An arginine on a helix of the target, a DUF1707 domain-containing protein from Streptosporangiaceae, faces two acidic side chains on the strands of a 92-residue minibinder. All structures and outcomes here are computed, and none has been tested by experiment.

Target: MHSHMRISDTDRDRACAILREHYAIGRLGDRELSTRLGAAQTAVTWGDLQALLHDMPPIPGMTLAPTMAPPPVPPPVVTHSHRPPTGYFPGAYNR

Starting binder: QSKLKFLIEKLVSDLSEKVKKEIEKILSEALKEFGLPVENLTLSATMGPDPNGGGNFRRIAFELKSDGKTADALVSIKNGVIISRRFIDLNQ

Backbone model:
């Protein structure tokens, strides 16, 4: 995923879920979680989200991309993707 | 109140009744402080394992969403006692 590509609200929610998991594990303190959650809420690009997580080891099953994409992909040709995203996101499992 | 108690029981059922009552009080305070109506509340919890494996330390991040407003309440529990809490306003 190119770091300059823009993200969605779902991507921000996923990053927040990962940050909360790191806090719960003990890698982040209260103030640091507060700062990083705030930054995730205003993030615009994948690079913004990646910066919030890059200093921590990945959590199995909880990555920014729902499927590990190979490095994409030219700048977008204007096409409609009709397929909605499906799969498990960290923020979608609690009901 | 009773909706909040029900949600807490579903999310953290394995905590003691004493701790769940204290969490209910903490989350009620967060709802009042940030003006989150309980009737449309979505509550979720992220709770980590004890890093030492003994079950004597837990961190929980609660996410409270209602009517387009979001807040987190952070709770730490050591030896069955809540030792810290922090509220985070995420509406900015």

That arginine is the target's R20, salt-bridged to binder E63 and D72. Each mutant makes its changes in the template, the best binder so far.

## Mutant 1

Do D72Q, I88T and L90Y leave predicted binding unchanged?

Result: No, it drops sharply, and no reliable pose emerges. D72Q removes a charge paired with target R20, while I88T and L90Y alter the packing against target S34, L37 and Q41. Any of these could be responsible.

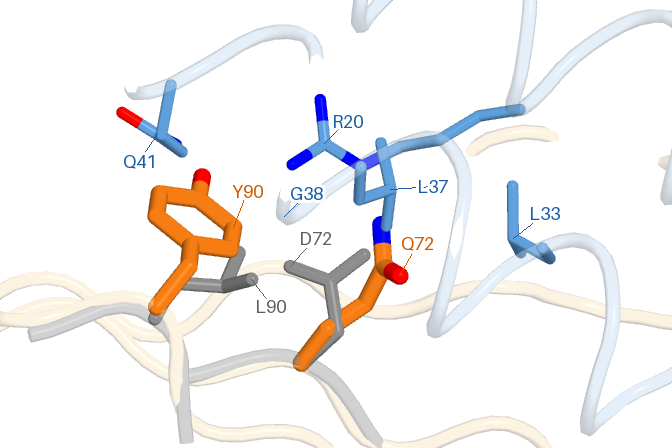
L90Y and D72Q overlaid on the template's pose near target R20, L37 and Q41, with old side chains gray, new ones orange and target residues blue. Throughout, dashed lines are the polar contacts of just the one model drawn; the description keeps to bonds found in a majority of the models.

## Mutant 2

Would I regret ordering E63D with V75W?

Result: Probably; predicted binding is far worse, with no dependable pose. E63D shortens a partner of target R20 but keeps its charge. V75W puts a large ring on strand 3, where valine only grazes target Y23, and may not fit.

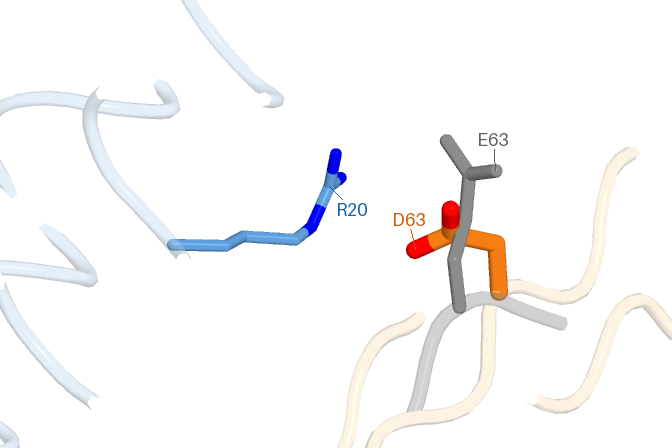
E63D overlaid on the template's pose beside target R20.

## Mutant 3

Is S44K with L90A a predicted improvement over the template?

Result: No, it's a step backward. Binder position 44 makes no lasting contact either way. Loop residue L90 rests against target L37 and Q41, whereas alanine only brushes Q41. The pose shifts and binder I88 gains target L33, but the lost leucine packing probably matters more.

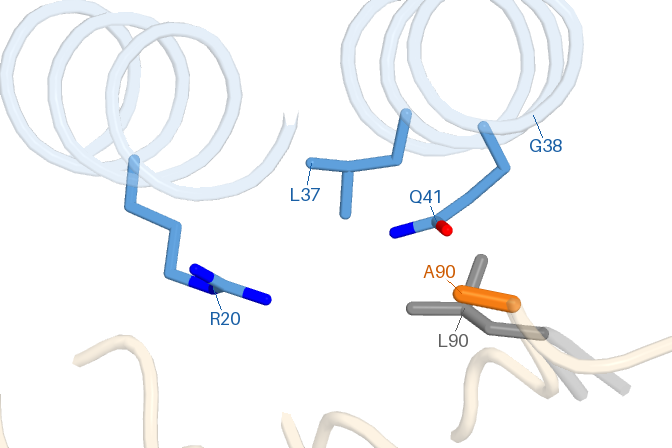
L90A near target L37, G38 and Q41.

## Mutant 4

Do P49K and R86N leave predicted binding unchanged?

Result: Yes, essentially unchanged. Binder loop position 49 still skims target A24, N86 lies against target D30 as the arginine did, and binder I88 gains target L33. Position 86 apparently needs no positive charge. The template stays.

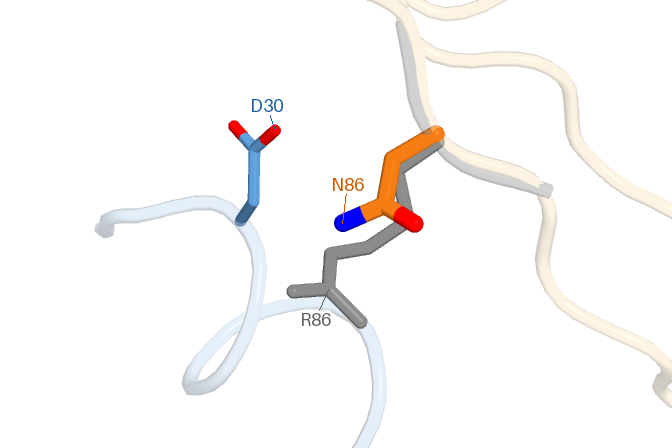
R86N beside target D30, with the old binder overlaid on the new pose.

## Mutant 5

Would I regret ordering T46V, E63D and L74Y?

Result: Probably; predicted binding falls steeply, leaving no trustworthy pose. T46V removes a hydroxyl beside target R20 and E21, and E63D shortens the neighboring acid. L74 sits against target Y23, D30 and L33, where tyrosine may be too bulky, though that change is not isolated.

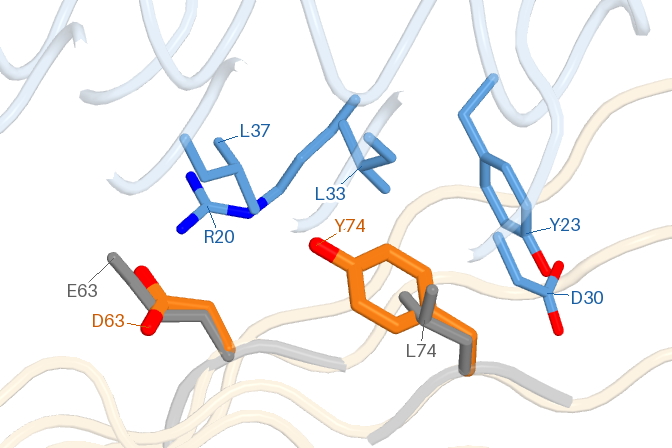
L74Y and E63D overlaid on the template's pose near target R20, Y23, D30 and L33.

## Mutant 6

Is E63L with I88Q a predicted improvement over the template?

Result: No, it's a long step backward, and the pose is uncertain. Leucine cannot form E63's salt bridge to target R20, and glutamine makes the contact with target S34 polar. Either loss could explain the drop.

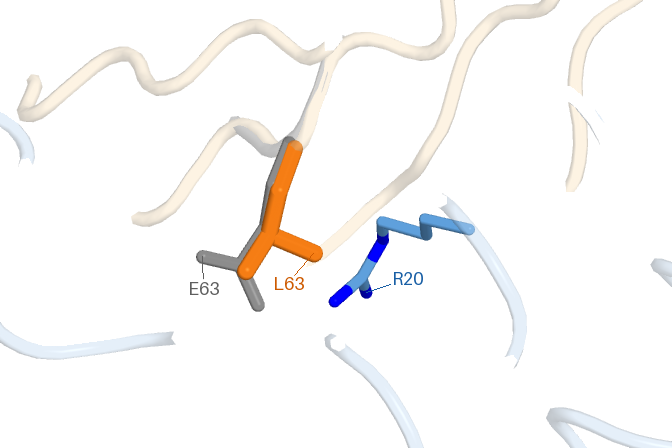
E63L overlaid on the template's pose beside target R20.

## Mutant 7

Do P49F, A61D and D72Y leave predicted binding unchanged?

Result: No, it goes down greatly. The binder adopts a different pose, with F49 against target R14, A17, I18 and M62. Binder D61 forms a salt bridge to target R20 but loses alanine's contact with target Y23, while Y72 merely rests on R20. The new contacts evidently cannot replace the original arrangement.

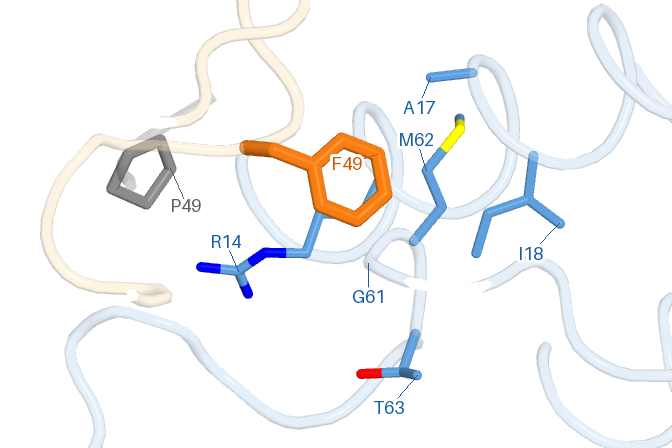
P49F near target R14, A17, I18 and M62, with the old binder overlaid on the new pose.

## Mutant 8

Would I regret ordering A61L with I88Q?

Result: Probably; predicted binding is much worse, and no convincing pose appears. A61, on strand 2, tucks against target R20 and Y23, perhaps leaving no room for leucine. However, I88Q again alters the contact with target S34 and could share the blame.

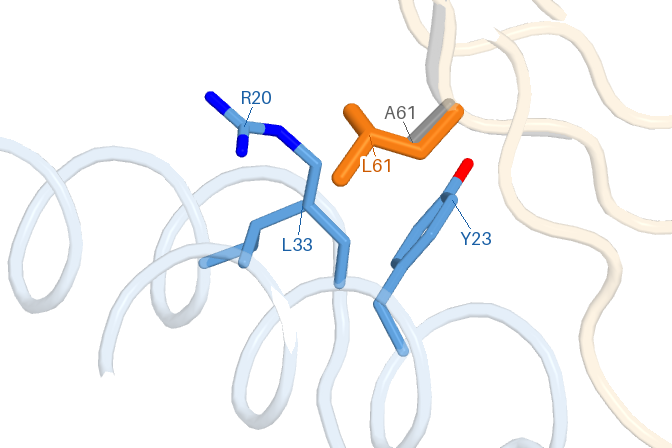
A61L overlaid on the template's pose near target R20, Y23 and L33.

## Mutant 9

Is the R59I, L74M and R86H mutant a predicted improvement?

Result: No, it's a major step backward, without a reliable pose. Binder R59 hydrogen-bonds to the backbone of target Y23 and L28, which an isoleucine side chain cannot do. That is a plausible cause, although the other two changes also affect residues touching target D30.

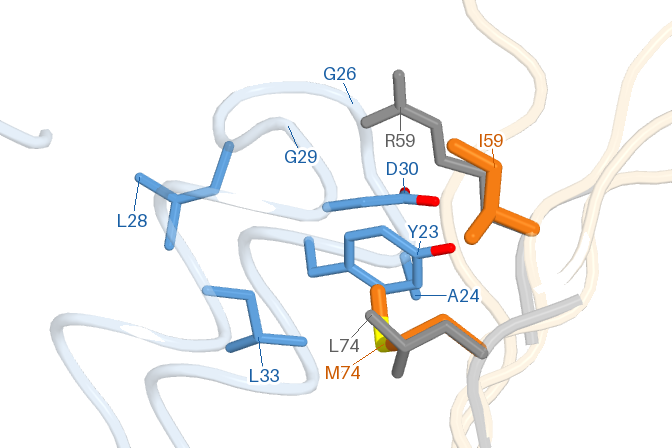
R59I and L74M overlaid on the template's pose near target Y23, L28, D30 and L33.

## Mutant 10

Do S13P and R86T leave predicted binding unchanged?

Result: No, it goes up. T86, on strand 4, keeps the packing against target D30 and adds a hydrogen bond, as suits a hydroxyl beside a carboxylate. The pose shifts, and binder R59 loses contact with target A24. Position 13 has no steady target contact, but proline could help indirectly. This mutant becomes the template.

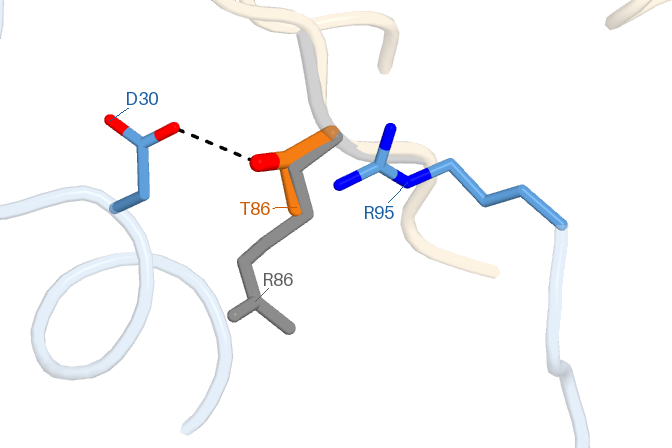
R86T near target D30 and R95, with the old binder overlaid on the new pose.

## Mutant 11

Would I regret ordering R59V with S84R?

Result: Probably; predicted binding collapses, and no credible pose remains. Valine, like isoleucine, cannot supply R59's hydrogen bonds to the backbone of target Y23 and L28. S84R adds bulk where serine barely reaches target D30, so it may contribute too.

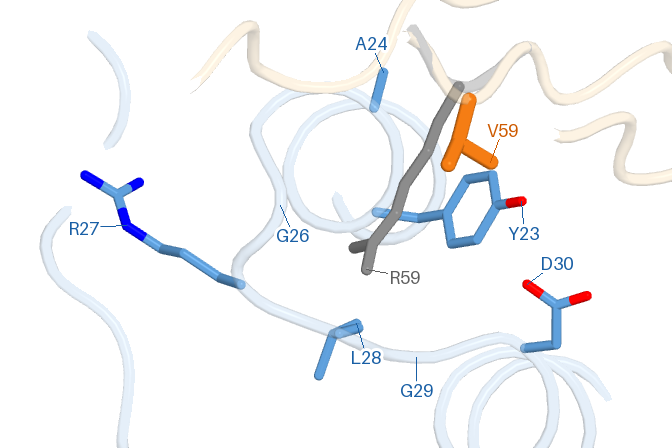
R59V overlaid on the template's pose near target Y23, G26 and L28.

## Mutant 12

Is the K10A, E63D and T70K mutant a predicted improvement?

Result: Yes, an improvement. On strand 3, the longer K70 hydrogen-bonds to target Q41, whereas threonine made no steady contact. The pose shifts, and binder Q92 also meets Q41. D63 keeps the salt bridge to target R20, suggesting that the accompanying changes hurt mutants 2 and 5. Binder position 10, in helix 1, stays off the interface. All three changes join the template.

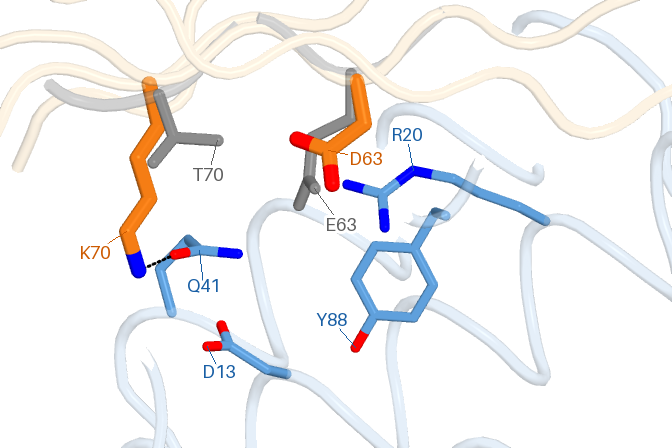
E63D and T70K near target R20 and Q41, with the old binder overlaid on the new pose.

## Mutant 13

Do M47S, K70W and L74T leave predicted binding unchanged?

Result: No, it plunges, and the pose is unreliable. K70W replaces the lysine bonded to target Q41, and L74T shrinks the side chain covering target Y23, D30 and L33. These seem likelier causes than M47S, since methionine hardly touches target A24.

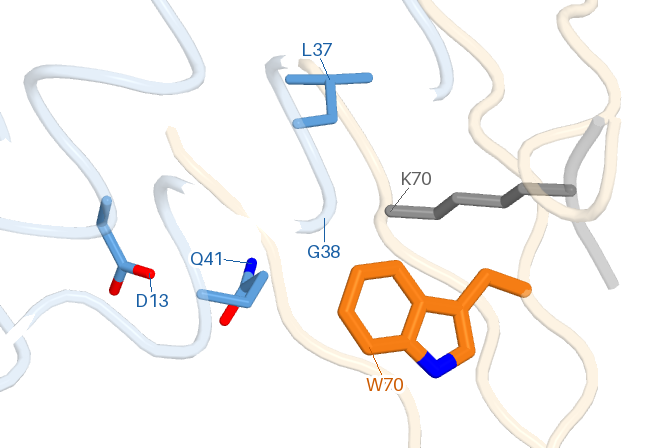
K70W near target D13, L37 and Q41.

## Mutant 14

Would I regret ordering S44I, K70Y and V75F?

Result: Probably; predicted binding is far weaker. Y70 only brushes target Q41, and in the shifted pose binder L90 and Q92 lose Q41 too. I44 gives up serine's contact with target Y88, while F75 still just grazes target Y23. Binder P49 gains target I25, apparently too little to offset the losses around Q41.

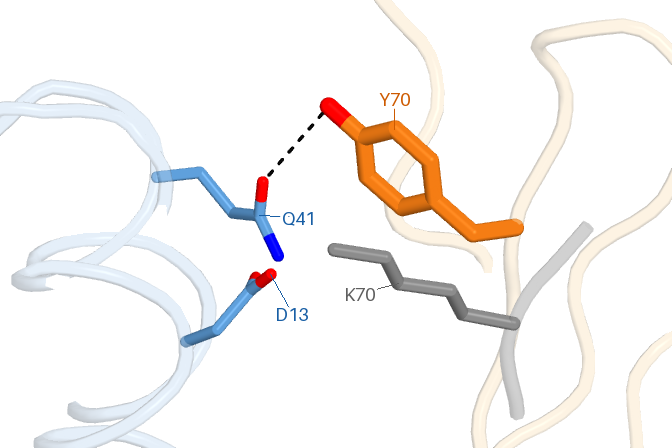
K70Y near target D13 and Q41.

## Mutant 15

Is the A10Q, D63E and T86D mutant a predicted improvement?

Result: No, it's a step backward. Binder Q10 stays off the interface, and E63 still pairs with target R20. D86 trades the hydrogen bond to target D30 for a nearby like charge, which probably repels. Binder P49 and I88 gain packing, but K65 loses its salt bridge to target D13, and D72 and Q92 lose contact with target L37 and Q41, respectively.

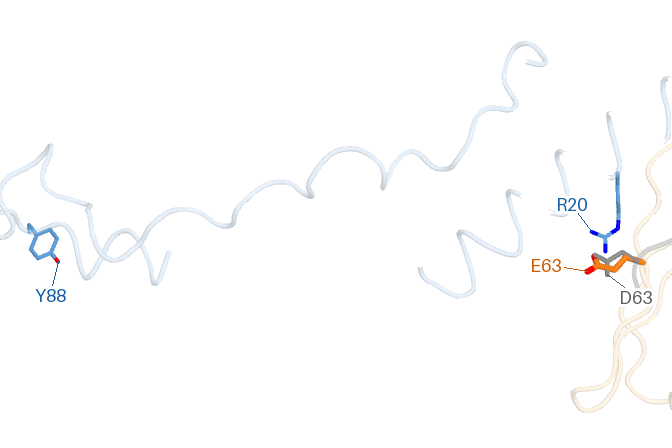
D63E near target R20 and Y88.

## Mutant 16

Do L41I and A45P leave predicted binding unchanged?

Result: Yes, about the same. Neither binder position, one in a loop and one on strand 1, touches the target steadily before or after. The template stays.

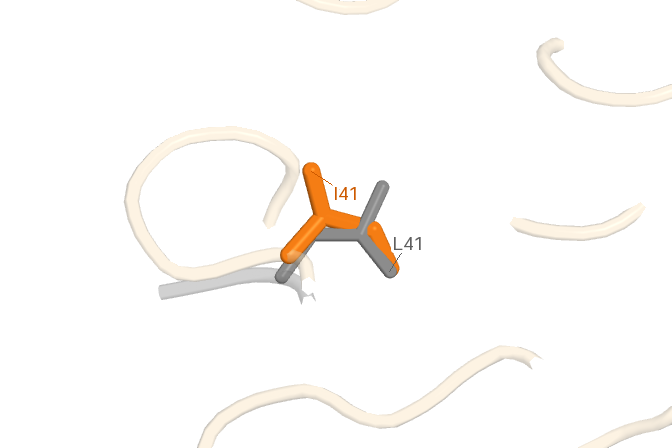
L41I, with no target residue close enough to draw.

## What the target wants

The best design is mutant 12, which carries K10A, S13P, E63D, T70K and R86T. It has a confidently modelled interface and better predicted binding than the start.

Final binder: QSKLKFLIEALVPDLSEKVKKEIEKILSEALKEFGLPVENLTLSATMGPDPNGGGNFRRIAFDLKSDGKKADALVSIKNGVIISRTFIDLNQ

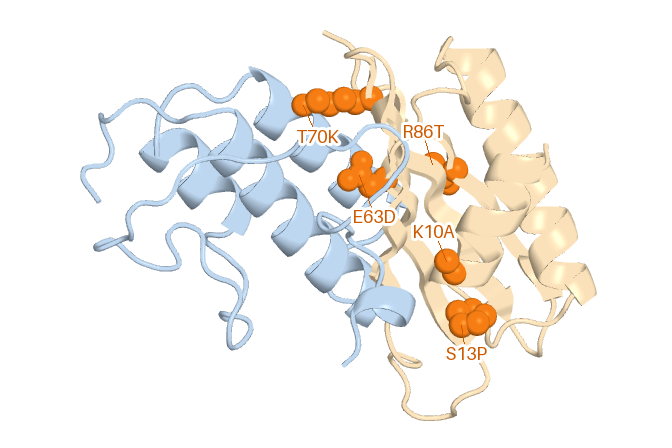
The final complex, with the target pale blue, the binder pale orange and side chains that differ from the start as orange spheres.

Because every mutant combines changes, preferences at single positions are inferences. Around target R20, the predictions favor acids at binder positions 63 and 72, with a small A61 and T46 alongside. They favor R59 for hydrogen bonds to the backbone of target Y23 and L28, and L74 for packing on target Y23 and L33.

Toward the edges, they favor a hydroxyl at binder position 86 for target D30, K65 opposite target D13, and I88 against target S34. Target Q41 is best served by a hydrogen bond from binder K70 and packing from L90 and Q92.

The predictions disfavor removing either acid around target R20, replacing binder R59 with a hydrophobic residue, shrinking L90, or placing an acid against target D30. Aromatic rings at binder positions 70, 72, 74, 75 and 90 appear only in mutants predicted to bind far worse.